Mutating a nanobody against a C-type lysozyme inhibitor domain

The target, a C-type lysozyme inhibitor domain-containing protein from Alphaproteobacteria: MSGFAAVALMLGLGLPAAANAEGARIVFDCTGADGTITRFVVAPVETDATGKGPIRVIFSGKTYDGVAASNRGPFQFGTEAEHFALLIEGEADGGGLKAQLHHATATASTLTPFTCETDI

The starting binder, a nanobody (VHH) of 115 residues: QVQLQESGGGLVQPGGSLRLSCAASGSNFAIYRMGWYRQPPGKQREWVATITSAGMILYADSVKGRFAISRDNAKNTVYLQMNDLKPEDTAVYYCNARRRGVDSWGQGTQVTVSS

Folding the sequences together gives this model.
Amino acid sequence: MSGFAAVALMLGLGLPAAANAEGARIVFDCTGADGTITRFVVAPVETDATGKGPIRVIFSGKTYDGVAASNRGPFQFGTEAEHFALLIEGEADGGGLKAQLHHATATASTLTPFTCETDI
Amino acid sequence: QVQLQESGGGLVQPGGSLRLSCAASGSNFAIYRMGWYRQPPGKQREWVATITSAGMILYADSVKGRFAISRDNAKNTVYLQMNDLKPEDTAVYYCNARRRGVDSWGQGTQVTVSS
């Protein structure tokens, strides 16, 4: 039983390296038309001064590799079989950020509008 | 509760430049989304620019390419560099801090672009 505690500690220590090397994470809490809140955590991996380059995205309990076009997106992530792009479009009335999520598979493509809060 | 104080407004000729500053106090500045808004004479307040705590930057179309927002977390200050100013940029400029959907506002600083 003691081996589980040691493994848990090592997994917990993995987070500091991402915070130190890749710049600041961006957390988006995005509200859809039905009021459901979806969280995206965008962590830079190795981005340039404009925010372009490799990222990691946490979404729906999964961690994806991805690429940012700039520090304001688009943020592209996913797998060969399932592609996502989070697009930030500006401010909505009331001050939230207008955004869209493009979700594509081999058989389907959707575009879901969101209003997002960040700096949570 | 964060308090905001703008400065740097004034009278400038068309094509000129100004740099606005907004000093923040009373809270941890680094965790806030900061922004600039403006209210032209006789019009409603409009969004100008946003910089998030992580450094994501957005601009209104009317100022893109001419204005630059930046922040200095060590000085608890956000800036708006305004270049190639036009008469339609005449407005009271307000600094904004936002966190968790809650806004704080400065008192405003007047910018007048006129010959």

The site spans several target strands and adjoining loops. The target's E91 forms a salt bridge with binder R33 and hydrogen bonds with framework residues Y37, W47 and T50. The binder's CDR2 lies against target F28, R72, I88 and L97, while CDR3 reaches toward the target's C-terminus. Numbering is sequential along each chain, rather than by an antibody scheme.

All structures and outcomes here are a model's predictions, and none comes from an experiment. Each mutant is built from and compared with the working design, which begins as the starting binder and is replaced only when a mutant improves on it.

Q: What happens with R33V in CDR1 and T52R in CDR2?

A: Predicted affinity falls sharply. R33 pairs with the target's E91, hydrogen bonds to its G95 backbone and rests against L97 and D119, while T52 only grazes T118 and D119. The model cannot place the mutant reliably. Valine cannot form a salt bridge, a likely cost, though the bulky new arginine may share the blame.

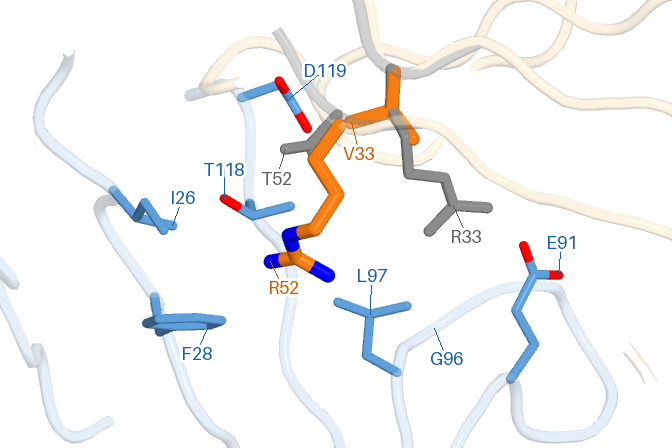
R33V and T52R are overlaid on the earlier pose near target I26, E91, L97 and D119, with old side chains gray, new ones orange and target residues blue. These views use one predicted model apiece and draw its polar contacts as dashes; only those that persist from model to model count as bonds in the text.

Q: How does the CDR2 mutation L58Q fare?

A: It brings a large fall in predicted affinity, and the binding mode becomes uncertain. L58 nestles among the target's R72, I88, G90 and L97. Glutamine is similar in size but polar, and its amide probably finds few partners on this largely greasy patch.

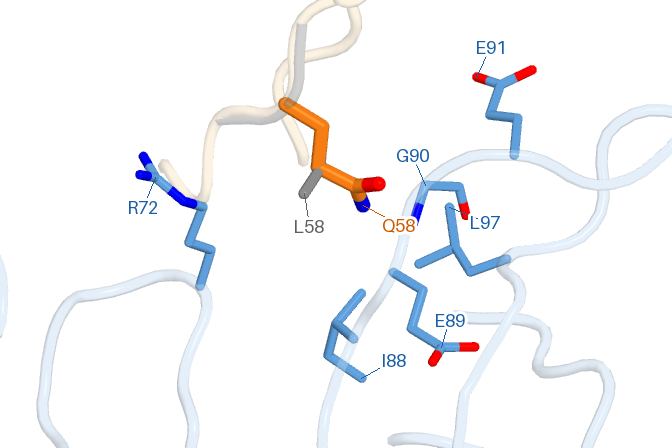
L58Q is overlaid on the earlier pose by target R72, I88, G90 and L97.

Q: What about I31Y in CDR1 with M56N in CDR2?

A: Predicted affinity falls steeply. I31 only skims the target's D119, whereas M56 leans on its F28 and R72. The mutant has no dependable placement. Short, polar asparagine seems a poor neighbor for a phenylalanine ring, but its effect cannot be separated from the tyrosine's.

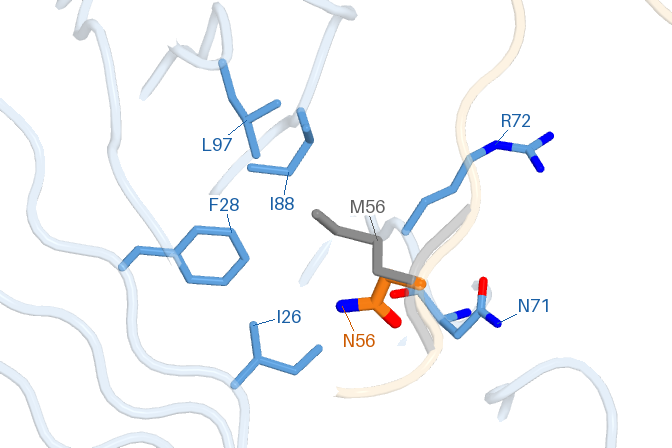
M56N is overlaid on the earlier pose beside target I26, F28 and R72.

Q: Suppose CDR2 takes A54V and CDR3 takes R99Y?

A: Predicted affinity falls. A54 lightly brushes the target's R25, I26 and D119, and R99 hydrogen bonds to the backbone of target I120. Valine may crowd its surroundings, or tyrosine may fail to replace that bond; the modelled complex is too uncertain to say.

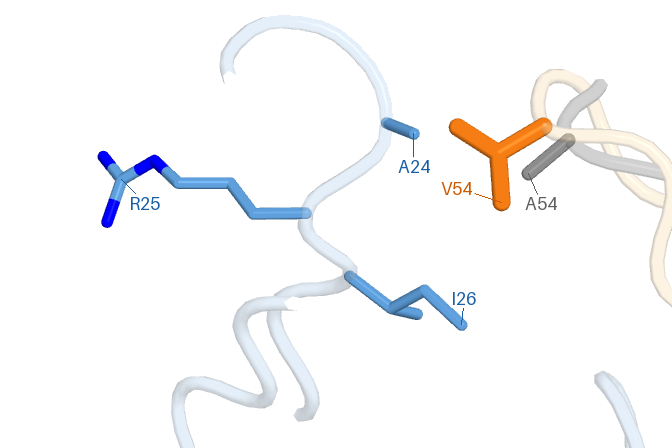
A54V appears with target A24, R25 and I26.

Q: What do T52V and G55L, both in CDR2, do together?

A: Predicted affinity rises, and this mutant becomes the working design. V52 settles against the target's I26, T118 and I120, where threonine made only glancing contact. G55 offered a backbone hydrogen bond to target N71; L55 instead reaches the nonpolar V42, P44 and F75.

The binder also shifts. Its M56 meets target F75, its I57 forms a backbone hydrogen bond with N71, and its R99 pairs with D119, which binder R33 and S53 release. Burying more hydrophobic surface plausibly drives the gain, though neither mutation can be credited alone.

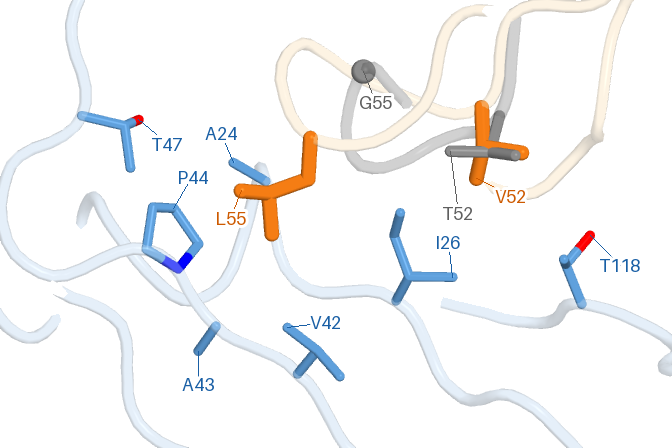
G55L and T52V are shown by target I26, V42, P44 and T118, with the old binder overlaid on the new pose.

Q: How does the design respond to R98G and R99T in CDR3?

A: The fall in predicted affinity is large. R98 forms a salt bridge with the target's E117, hydrogen bonds to its G94 backbone and lies along G95, while R99 pairs with D119. The mutant docks differently, with G98 faintly touching target D65 and T99 holding no consistent contact. These positive charges probably help orient the loop against the acidic C-terminus.

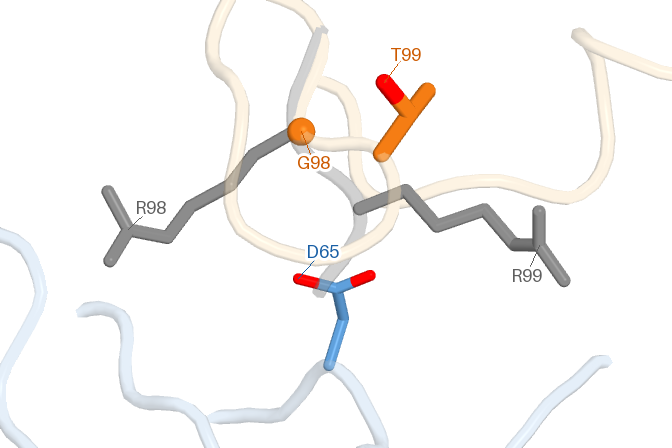
R98G and R99T are shown with target D65, the old binder overlaid on the new pose.

Q: And A30L in CDR1 with L58V in CDR2?

A: Predicted affinity falls a long way, and no trustworthy complex emerges. A30 is only in marginal contact with the target's I120, but L58 sits against R72, I88 and L97. Valine is hydrophobic yet may be too short to fill that space. The added bulk at position 30 could also contribute.

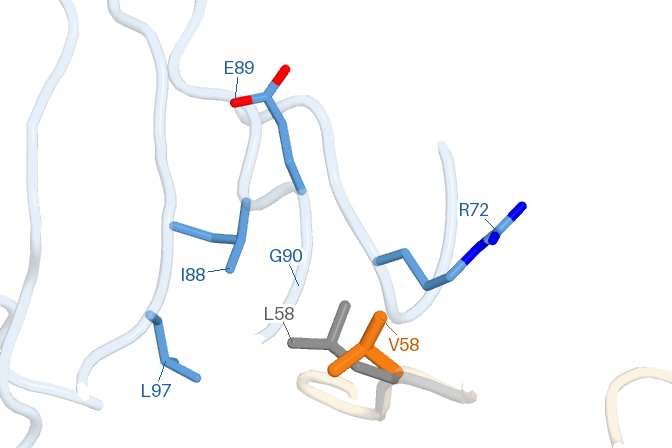
L58V is overlaid on the earlier pose among target R72, I88 and L97.

Q: What follows from L55M alone in CDR2?

A: Predicted affinity falls. Methionine keeps leucine's contacts with the target's V42, P44 and F75 and adds I26, while binder M56 picks up F28. The contacts therefore do not explain the loss. One possibility is that a more flexible side chain costs more to hold still.

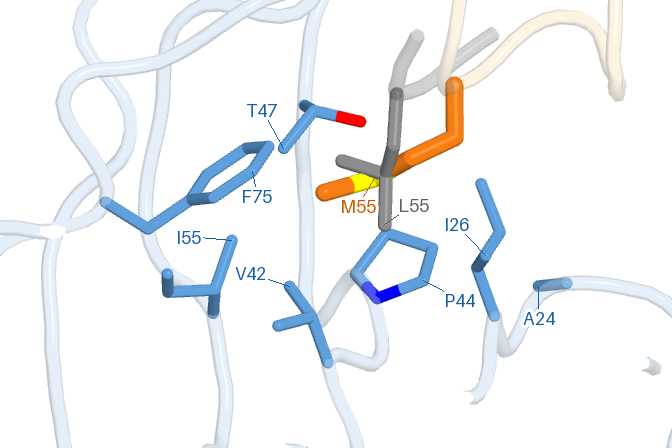
L55M sits among target I26, V42, P44 and F75.

Q: Where do the neighboring CDR2 mutations I57N and L58D lead?

A: They lead to a steep fall in predicted affinity, with the binder's position in doubt. I57 rests on the target's N71 and bonds to it backbone to backbone, a link asparagine could in principle keep. Aspartate at 58 is the likelier problem, since it would put a charge against target I88 and L97, near the acidic E91.

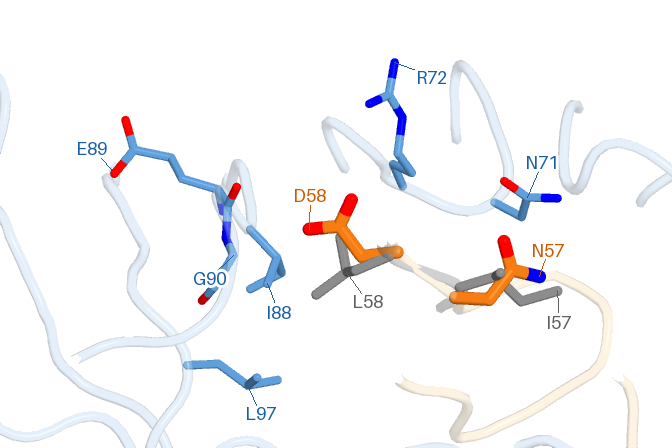
L58D and I57N are overlaid on the earlier pose by target N71, R72, I88 and L97.

Q: What is the effect of I31M in CDR1 with L58I in CDR2?

A: Predicted affinity falls. M31 grazes the target's D119 and I120 just as isoleucine does. I58 keeps target R72 and I88 but trades L97 for G90. That points tentatively to shape at position 58, as isoleucine branches closer to the backbone than leucine.

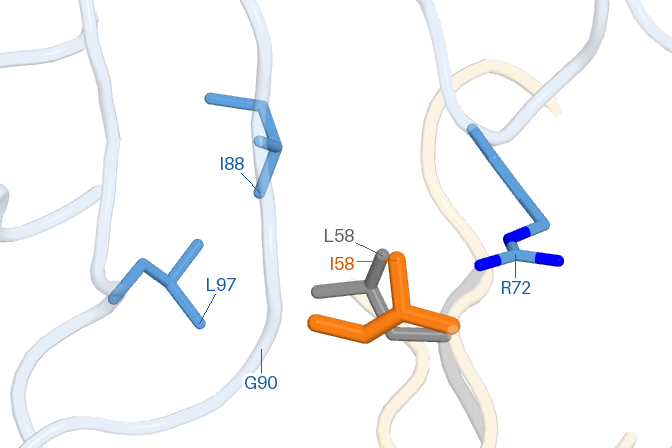
L58I appears with target R72, I88, G90 and L97.

Q: What does R99I do on its own in CDR3?

A: Predicted affinity falls heavily. Isoleucine still touches the target's D119, but the salt bridge is gone, and binder M56 loses contact with target R72. With only one mutation involved, this is good evidence that the arginine matters, most likely for its charge.

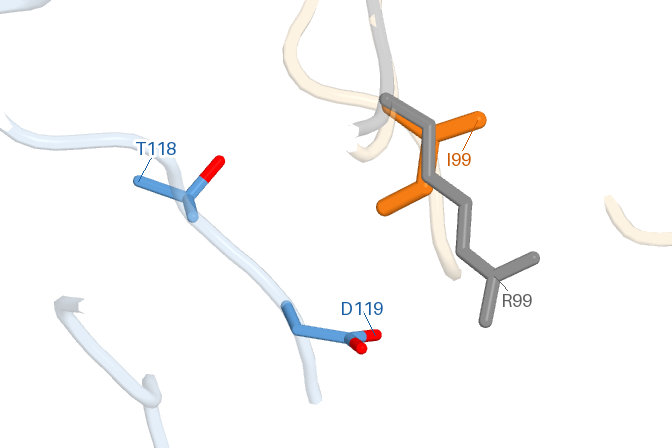
R99I is shown beside target T118 and D119.

Q: How about A54Q in CDR2 with R98T in CDR3?

A: This pair makes predicted affinity fall. A54 sits at the fringe of the target's G51 and N71, and Q54 finds no lasting partner. The binder takes a different pose, with T98 against target D65 in place of arginine's links to G94, G95 and E117. Both mutants lacking R98 relocate, suggesting an anchoring role, although each carries a second mutation.

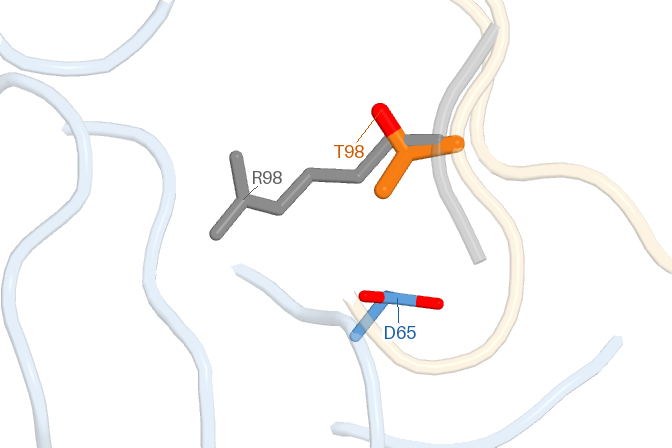
R98T is shown with target D65, the old binder overlaid on the new pose.

Q: What if CDR2 receives both L55F and L58F?

A: Predicted affinity falls sharply, and the model settles on no credible arrangement. L55 fits against the target's V42, P44 and F75, and L58 against R72, I88 and L97. Phenylalanine preserves the hydrophobic character, so its broad, rigid ring may be too much for one or both spaces.

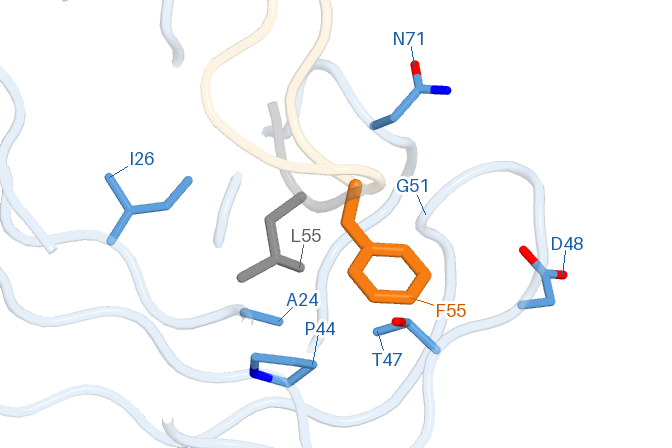
L55F is overlaid on the earlier pose near target A24, I26, P44 and T47.

Q: What comes of I31W in CDR1?

A: Predicted affinity holds about level, and the working design stays as it is. Isoleucine only brushes the target's D119 and I120, and tryptophan makes no persistent contact. The position seems peripheral enough to accept a large ring without profiting from it.

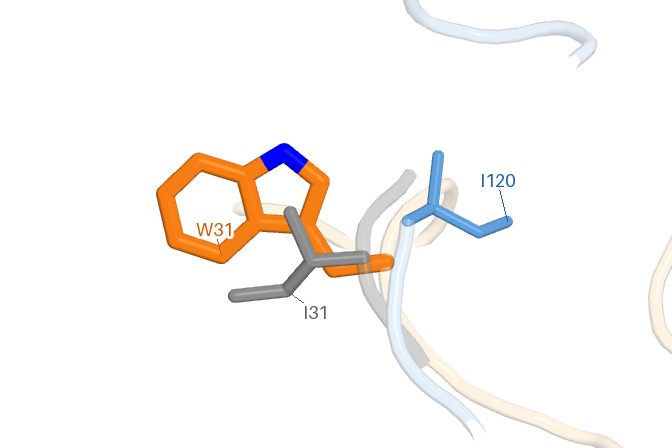
I31W appears near target I120.

Q: How does M56L in CDR2 compare?

A: Predicted affinity rises, making this the new working design. M56 touches the target's R72, F75 and I88 and has a backbone hydrogen bond with N71. L56 keeps only I88 from that set, but gains I26 and F28. Binder V52 also loses touch with target T118. A snugger fit against nonpolar strand residues apparently outweighs these losses.

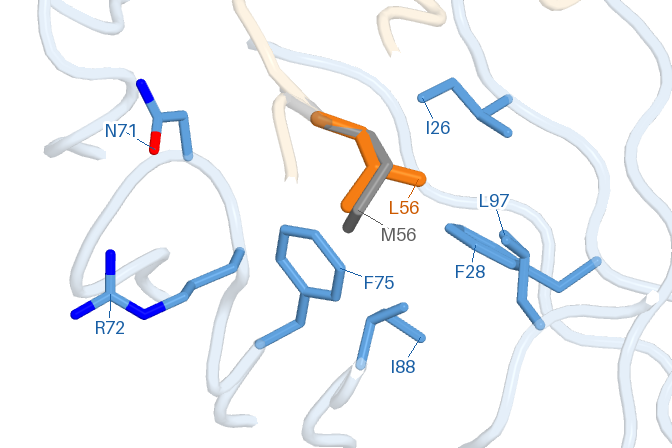
M56L is shown among target I26, F28, R72, F75 and I88.

Q: What happens when L58F in CDR2 is the only mutation?

A: There is a large fall in predicted affinity. L58 now lies against the target's R72, I88 and G90, and the mutant cannot be positioned with any assurance. The ring at 58 is damaging by itself, probably through crowding, so the earlier double phenylalanine mutant says little about position 55.

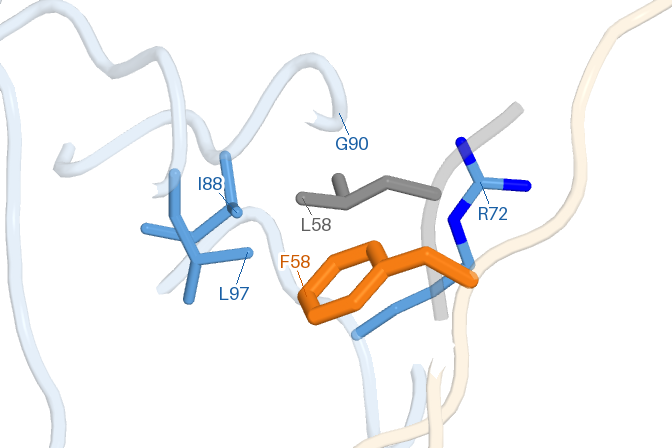
L58F appears with target R72, I88, G90 and L97.

Q: What do I31N and R33K do in CDR1?

A: Predicted affinity falls steeply, leaving the pose unresolved. I31 makes only slight contact with the target, whereas R33 engages its E91, G95 and L97. Lysine keeps the charge but lacks arginine's flat guanidinium group, and may be unable to bond to E91 and the G95 backbone at once. The tolerance for I31W makes R33K the stronger suspect, without proving it.

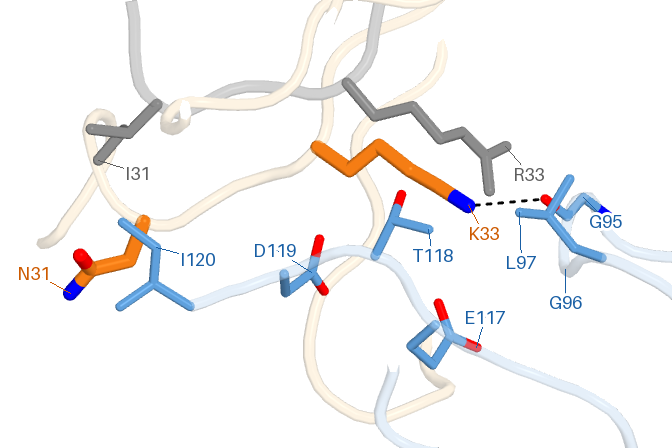
R33K and I31N are shown by target G95, L97, D119 and I120.

Q: What results from A54G and L55H in CDR2?

A: Predicted affinity falls by a wide margin. G54 loses alanine's faint target contacts, and H55 touches target A24 instead of I26, V42 and F75. Binder I57 lets go of N71, and new contacts from V52 to target T118 and from L58 to L97 do not compensate. Histidine may be too polar for leucine's pocket, and glycine may loosen the loop.

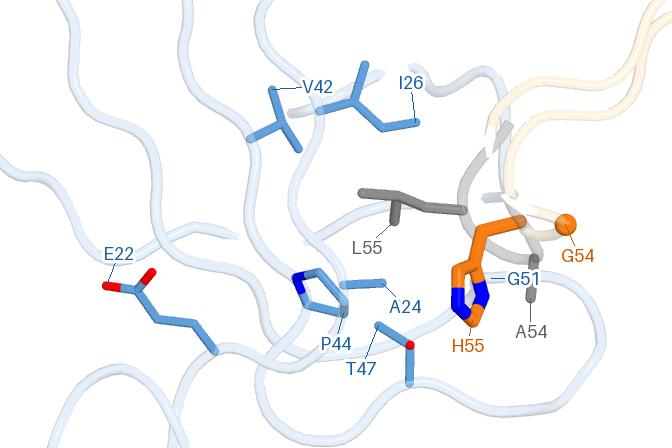
L55H and A54G appear with target A24, I26, V42 and P44.

Q: How does I57L in CDR2 turn out?

A: Predicted affinity is essentially unchanged, so the mutation is not kept. Leucine preserves both the contact and the backbone hydrogen bond with the target's N71. Binder V52 regains target T118, and the contact with R72 passes from L58 to L56. An interaction made through the backbone probably explains the tolerance.

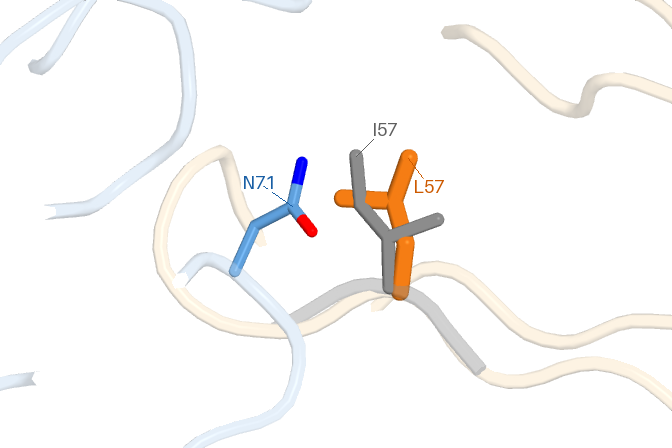
I57L is shown next to target N71.

The best design carries T52V, G55L and M56L. Its predicted affinity is far above the starting binder's, and its interface is modelled with confidence.

Its sequence is: QVQLQESGGGLVQPGGSLRLSCAASGSNFAIYRMGWYRQPPGKQREWVATIVSALLILYADSVKGRFAISRDNAKNTVYLQMNDLKPEDTAVYYCNARRRGVDSWGQGTQVTVSS

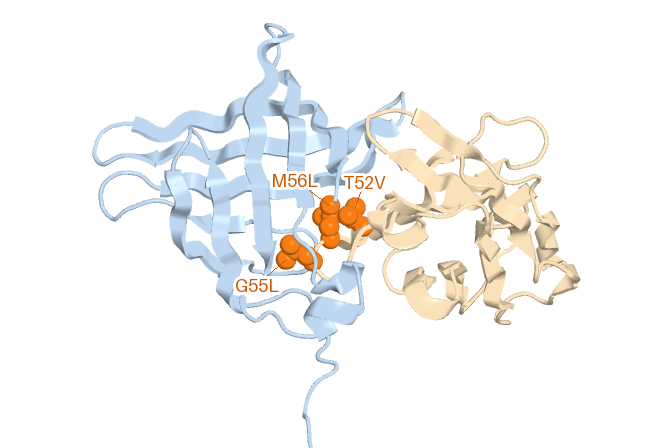
The whole final complex shows the target in pale blue and the binder in pale orange, with side chains that differ from the start as orange spheres.

The predictions favor a CDR2 with medium-sized aliphatic side chains: V52 against target I26 and I120, L55 against I26, V42 and F75, L56 against I26, F28 and I88, and L58 against R72, I88 and G90. Position 58 looks especially strict, since every mutant replacing its leucine fares worse. At 55 leucine beats methionine, and at 56 it does so again. Position 57 bonds to target N71 through its backbone and accepts isoleucine or leucine.

Around this core, the predictions favor arginines facing the target's acids: R33 for E91, R98 for E117 and R99 for D119, with the cleanest evidence for R99. Binder R100 also pairs with D119, the G101 backbone bonds to E117, and Y37, W47 and T50 hydrogen bond to E91, though none of these is tested by mutation.

The modelled results argue against polar or charged side chains in the hydrophobic core, an aromatic ring at 58, and replacing the arginines at 33, 98 and 99. Extra bulk at the peripheral position 31 brings no predicted gain.